Q: The target is a DUF4279 domain-containing protein from Pseudomonadota, possibly just one domain of it: MGIAEHSVVSFRIFGDGLVPSEVTSILGCEPTHSCAKGDIRVGPKTGNKYVEKTGLWSLAAEDRRPEDIPAQILEILGKFPEDPAVWAILRSRYTMDFFCGVFMGSSNDGLEFSPEVLGALSSRGISLSLDIYDPSED

The starting binder is a nanobody, numbered sequentially along its chain: EVQLVESGGGVVQPGGSLRLSCVASRILYDDYGMAWYRQTPGNQRDWLATIFRGDKTYYADSVKGRFTVSRDNAKNTVYLQMNSLRPEDTALYYCRDPGDNYWGQGTLVTVSS

Co-folded model of the target and the binder:
Amino acid sequence: MGIAEHSVVSFRIFGDGLVPSEVTSILGCEPTHSCAKGDIRVGPKTGNKYVEKTGLWSLAAEDRRPEDIPAQILEILGKFPEDPAVWAILRSRYTMDFFCGVFMGSSNDGLEFSPEVLGALSSRGISLSLDIYDPSED
Amino acid sequence: EVQLVESGGGVVQPGGSLRLSCVASRILYDDYGMAWYRQTPGNQRDWLATIFRGDKTYYADSVKGRFTVSRDNAKNTVYLQMNSLRPEDTALYYCRDPGDNYWGQGTLVTVSS
């Protein structure tokens, strides 16, 4: 089973009631990106206004070459509290996932997740979302 | 939720160039990336290129060296520069937001003499 060439991973929290500073305080970590529902963003060159349609708190891991999504998940989770009460609060309020981009090196590469990683996701109520790219011609 | 609008398609001769644009209805967060696909009638959509955080780019083998994906965050736009176009590149071209798995309506590119 081959190893995919590259992986990118972001942890994401979504919610219409999300207040980014509250999530930052709860997790003790600054996000890569965040917004509240209804935030108005102005394009710096165009002046066009964009209204955010939901709240978001997102944190990206360092990219990996070759693929190492499990390490990227543990890298991000290692920045956060482990206290189950924190995660019970978060999953009661928000939807959470790890968004994973997988860049295959061939048409037949594989992924493996340990029980440790799967348990960490399950106990926190975090989904795994995989977006897989096959560069090969048929 | 995310509205994506592709433009820049048209008719071009073999060996020619086109630049496609994809404008998003919200600020593009580059850690989700933006991807380009194309589709010919009766076939599945083919992935072409993706741009991610830090302007990291990835290409399908069929277009590597001819197509370039880029981004202008000030305009909330992702581009696909297509050079050395061939009749086989004739297709409906889509952009996609992988984060929300949302697709645009497509822009048609026809490469013919």

How does it sit?

A: All structures and outcomes here come from a structural model, so they are plausible predictions that no measurement has checked. The nanobody lies across the target's strands. Its CDR1 reaches target His33, Tyr50 and Leu56, while CDR2 covers target His6, Val8 and Phe103. CDR3 meets target Arg12, Phe99 and Asp131, and the framework touches the loop around target Pro135. This design is the first reference.

Q: What happens when the binder has tyrosine 32 changed to aspartate, glycine 33 to glutamine and proline 98 to alanine?

A: The mutant is predicted to destabilize the complex greatly, and has no reliable pose. Binder Tyr32 in CDR1 rests on target Arg12 and Leu56, Pro98 in CDR3 lies against target Phe99, and Gly33 has no steady partner. Losing two rings may cost packing, but the three effects cannot be separated.

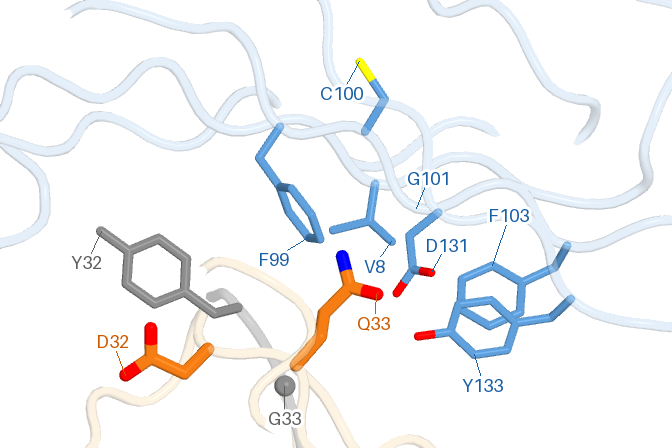
Glycine 33 to glutamine and tyrosine 32 to aspartate near target Val8, Phe99 and Phe103, with old side chains gray, new ones orange and target residues blue. Throughout, dashed lines are the polar contacts of just the one model drawn; a bond that most other predictions lack is treated as absent in the text.

Q: And tyrosine 29 to leucine with arginine 96 to threonine?

A: Strong destabilization is predicted, with the binder's placement uncertain. In CDR1, Tyr29 packs against target His33 and Leu56 and hydrogen-bonds to target Glu52. In CDR3, Arg96 forms a salt bridge with target Asp131. Leucine lacks the hydroxyl and threonine the charge, so either could be responsible.

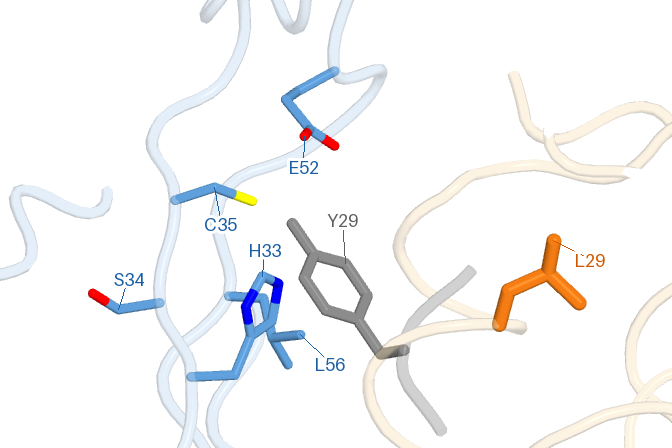
Tyrosine 29 to leucine beside target His33, Glu52 and Leu56.

Q: What about arginine 26 to glycine, tyrosine 29 to serine and tyrosine 59 to glycine?

A: These are predicted to destabilize the complex severely, and no dependable arrangement emerges. Binder Arg26 only grazes target Tyr50 and Glu52, as binder Tyr59 does target Pro135. Serine cannot cover the surface that Tyr29 does, and two new glycines may also loosen CDR1 and CDR2.

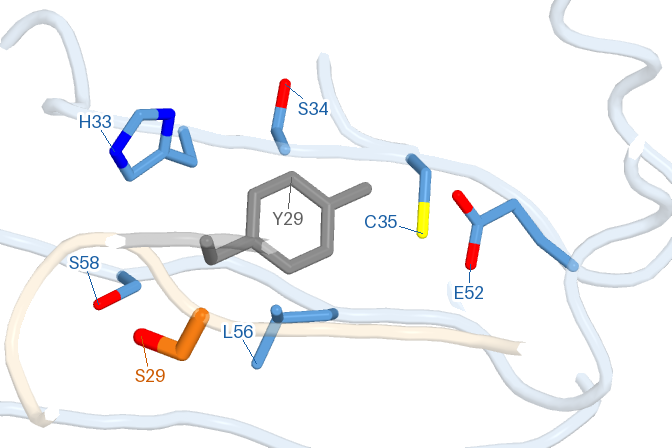
Tyrosine 29 to serine, laid onto the reference pose near target His33, Glu52 and Leu56.

Q: How does tyrosine 58 to serine fare?

A: Alone, it is predicted to destabilize the complex greatly. Tyr58 in CDR2 lies against target His6 and Phe103 and hydrogen-bonds to that histidine. The mutant's pose is unresolved, but serine is probably too small to replace the ring's packing.

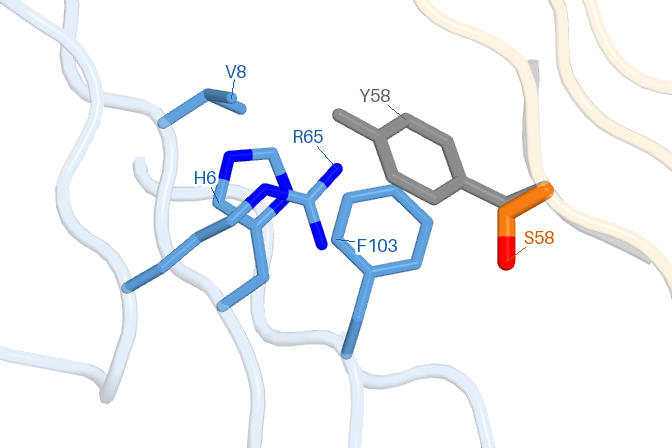
Tyrosine 58 to serine, laid onto the reference pose near target His6 and Phe103.

Q: Take aspartate 31 to asparagine, phenylalanine 52 to tyrosine and glycine 99 to tryptophan.

A: The prediction is a far less stable complex, without a trustworthy pose. Binder Asp31 hydrogen-bonds to target Ser10 and Ser58, and binder Phe52 covers target Val8 and Phe103. The backbone of binder Gly99 bonds to target Arg12. Removing the charge or crowding CDR3 could hurt, though neither is isolated.

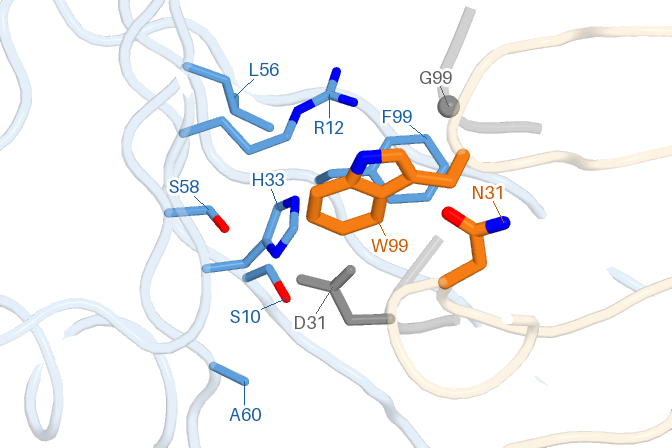
Glycine 99 to tryptophan and aspartate 31 to asparagine near target Ser10, Arg12 and Ser58.

Q: What of phenylalanine 52 to tyrosine with aspartate 55 to glycine?

A: This pair is also predicted to destabilize the complex sharply, leaving the binding mode unclear. Tyrosine adds a hydroxyl to the ring that faces target Val8 and Phe103. Binder Asp55, also in CDR2, has no lasting target contact. The contacts do not reveal which replacement matters. The starting design remains the reference.

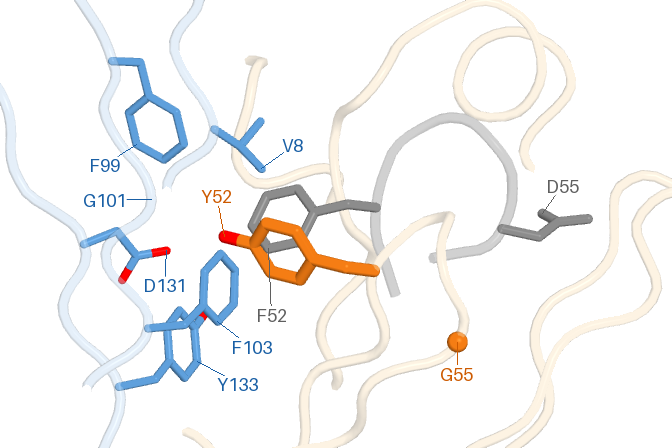
Phenylalanine 52 to tyrosine and aspartate 55 to glycine, with target Val8 and Phe103.

Q: And glycine 33 to glutamine, phenylalanine 52 to tyrosine and glycine 54 to alanine?

A: Together they are predicted to stabilize the complex, and this mutant becomes the reference. Binder Gln33 now brushes target Val8, Phe99, Gly101, Phe103 and Tyr133, perhaps filling space that glycine leaves empty. Binder Tyr52 keeps target Val8 but leaves Phe103, and Ala54, like the glycine before it, has no steady partner.

CDR1 contacts shift too. Binder Asp31 gains target Thr32 and loses its bond to Ser10. Binder Tyr32 gains target His33 and leaves Arg12, while binder Tyr29 leaves target Leu56. No single replacement can take the credit.

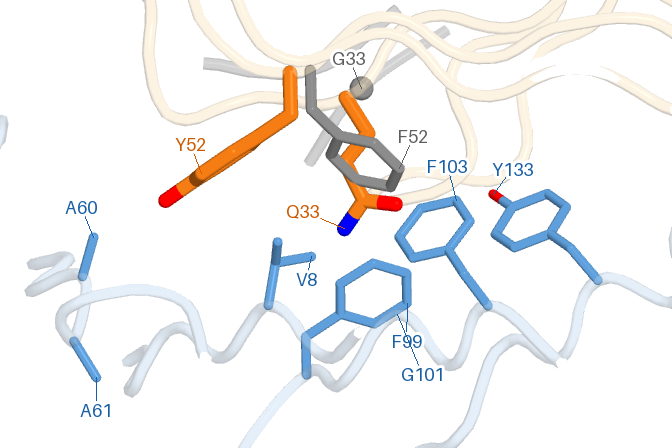
Phenylalanine 52 to tyrosine and glycine 33 to glutamine near target Val8, Phe99 and Phe103.

Q: What does aspartate 55 to glycine do by itself?

A: It is predicted to destabilize the complex greatly, with no convincing pose. Contacts do not explain this, since Asp55 holds none steadily. It may support the shape of CDR2, and its loss could account for the earlier result with tyrosine 52.

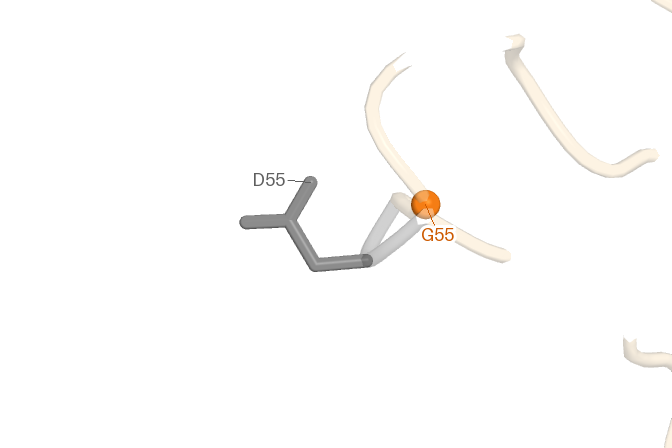
Aspartate 55 to glycine, laid onto the reference pose, with no target residue near enough to draw.

Q: Consider tyrosine 29 to aspartate, aspartate 31 to asparagine and tyrosine 52 to phenylalanine.

A: A large loss of stability is predicted, and the binder cannot be placed reliably. In the reference, binder Tyr29 packs against target His33 and bonds to Arg41. Binder Asp31 touches target Thr32 and bonds to His33, while binder Tyr52 covers target Val8. Losing a ring and moving a charge may disrupt CDR1, but the reversal at 52 could contribute.

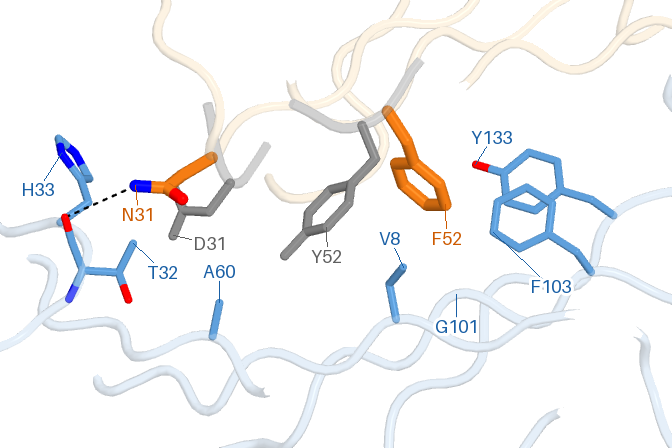
Aspartate 31 to asparagine and tyrosine 52 to phenylalanine near target Val8, Thr32 and His33.

Q: And aspartate 31 to serine?

A: That one replacement is predicted to destabilize the complex severely. With the pose in doubt, its new contacts are unknown. Serine is shorter and uncharged, so it may fail to hold target Thr32 and His33. Both asparagine mutants also fit a preference for the carboxylate, though they carry other replacements.

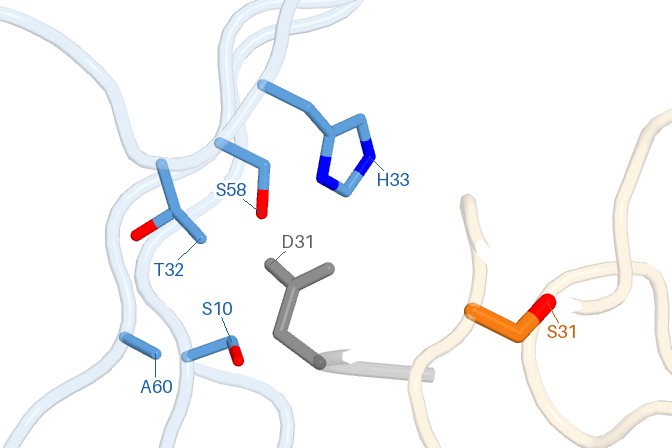
Aspartate 31 to serine, laid onto the reference pose near target Thr32 and His33.

Q: What about proline 98 to asparagine and aspartate 100 to glutamine?

A: They are predicted to destabilize the complex greatly, and the model settles on no clear pose. These CDR3 residues make only light contact, Pro98 with target Phe99, Asp131 and Tyr133, and Asp100 with target Arg12. That hardly explains so large an effect, although proline may keep the loop in shape.

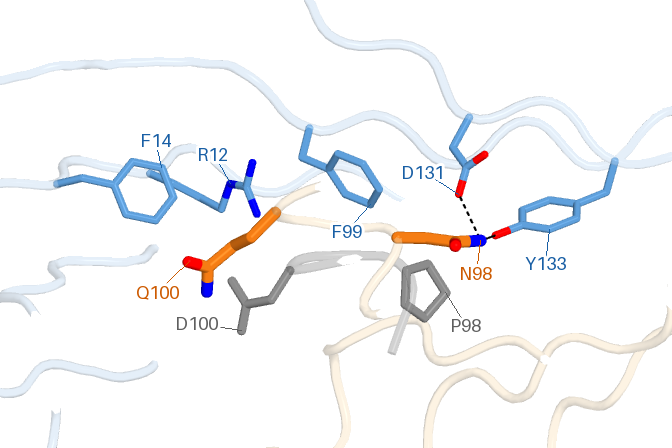
Proline 98 to asparagine and aspartate 100 to glutamine near target Arg12, Phe99 and Asp131.

Q: How does tyrosine 58 to arginine turn out?

A: Strong destabilization is again the prediction, with an unreliable pose. Arginine is large, but its flexible, charged side chain probably substitutes poorly for a ring against target His6 and Phe103.

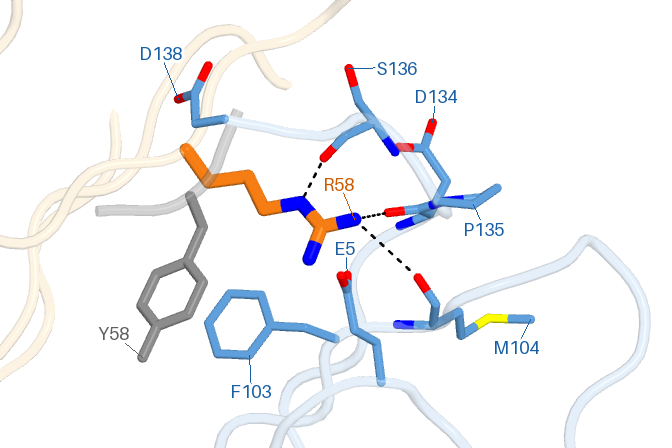
Tyrosine 58 to arginine, with target Glu5, Phe103 and Asp134.

Q: And tyrosine 58 to phenylalanine?

A: This is predicted to stabilize the complex, so Phe58 joins the reference. It keeps the packing against target His6 and Phe103 while giving up the hydrogen bond to His6. Taken with serine and arginine, this suggests that the ring is what matters. The hydroxyl may cost more to remove from water than its bond repays.

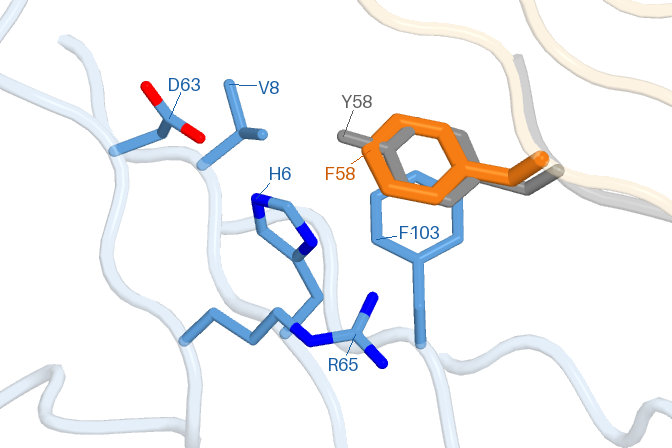
Tyrosine 58 to phenylalanine beside target His6 and Phe103.

Q: What happens with lysine 56 to threonine and aspartate 100 to phenylalanine?

A: The pair is predicted to stabilize the complex, and both are carried forward. In CDR2, the salt bridge from Lys56 to target Asp63 disappears, and Thr56 merely skims target His6. Binder Tyr52 now packs against that Asp63, while binder Ala60 loses target Pro135. Where Asp100 only grazes target Arg12, Phe100 also lightly reaches target Phe14 and Leu56. A ring may suit that partly hydrophobic patch, but the contacts are faint and neither replacement is isolated.

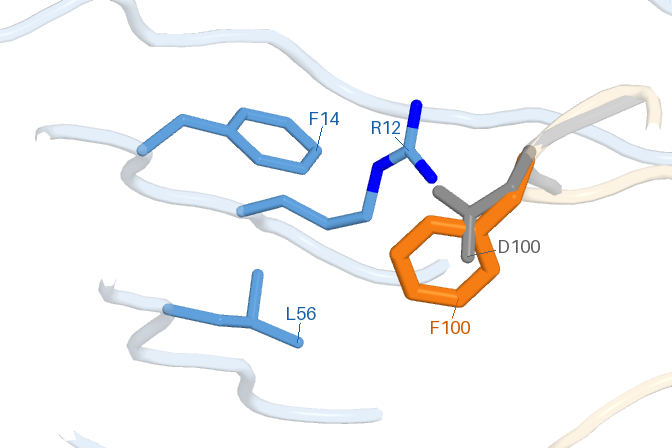
Aspartate 100 to phenylalanine near target Arg12, Phe14 and Leu56.

Q: And tyrosine 32 to tryptophan with phenylalanine 58 to tyrosine?

A: This mutant is predicted to destabilize the complex, so the reference stands. Binder Trp32 keeps the packing against target His33 and adds Arg12 and Leu56, but loses tyrosine's hydrogen bond to His33. Binder Tyr58 regains its bond to target His6, and binder Tyr29 gains one to target Glu52. Meanwhile, binder Gln33, Tyr52 and Ala74 lose their packing with target Val8, Asp63 and Lys45, respectively. Tyrosine 58 is already less favored than phenylalanine, so tryptophan cannot be blamed alone.

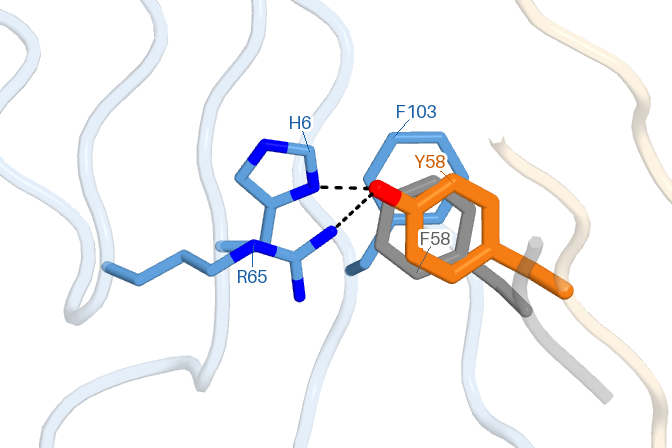
Phenylalanine 58 to tyrosine beside target His6, Arg65 and Phe103.

Q: What about aspartate 31 to glycine, tyrosine 32 to proline and arginine 53 to lysine?

A: The complex is predicted to be greatly destabilized, with no credible pose. Binder Asp31 and Tyr32 both hydrogen-bond to target His33, which neither new side chain can do, and proline may distort CDR1. Binder Arg53 in CDR2 has only a glancing contact with target Asp63, so CDR1 is the likelier cause.

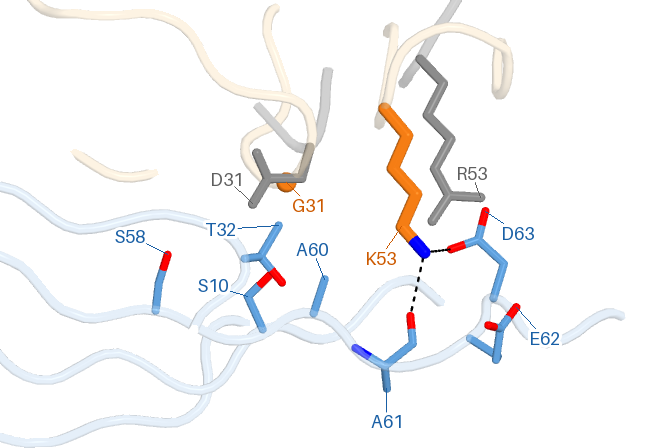
Aspartate 31 to glycine and arginine 53 to lysine near target Thr32 and Asp63.

Q: Which design comes out best overall?

A: The one carrying Gln33, Tyr52, Ala54, Thr56, Phe58 and Phe100. It has a confidently modelled interface and is predicted to form a far more stable complex than the start: EVQLVESGGGVVQPGGSLRLSCVASRILYDDYQMAWYRQTPGNQRDWLATIYRADTTFYADSVKGRFTVSRDNAKNTVYLQMNSLRPEDTALYYCRDPGFNYWGQGTLVTVSS

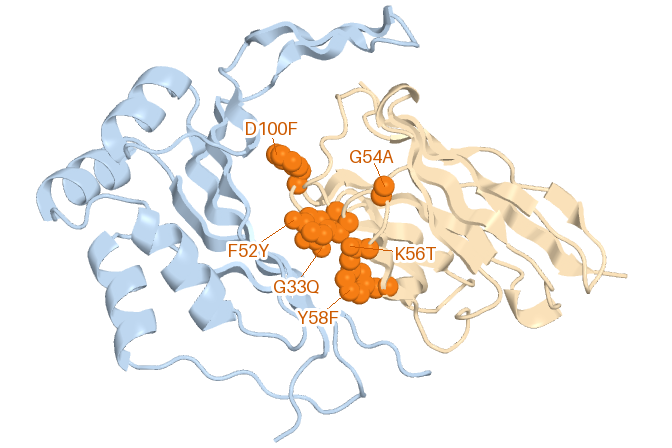
The final complex, with the target pale blue, the binder pale orange and side chains that differ from the start as orange spheres.

Q: What does this target want from a binder?

A: The predictions favor an aromatic ring at binder position 58 against target His6 and Phe103, preferably phenylalanine. They also favor aspartate at binder 31, beside target Thr32 and His33, and at 55, possibly for loop shape. Binder Gln33 and Tyr52 over target Val8 are favored as a set with Ala54, and Thr56 as a pair with Phe100.

The modelled interface also rests on binder Tyr29 and Tyr32 against target His33, Pro98 against target Phe99, and the Gly99 backbone bonded to target Arg12. Binder Arg26 and Arg96 form salt bridges with target Glu52 and Asp131, and framework Trp47 covers target Phe103, Tyr133 and Pro135. None of these is changed alone, so their individual importance is less certain.

The predictions argue against serine or arginine at binder 58, serine at 31, glycine at 55 and, more tentatively, removing the CDR1 rings or Pro98. Well-placed packing appears to count for more here than keeping every hydrogen bond or salt bridge.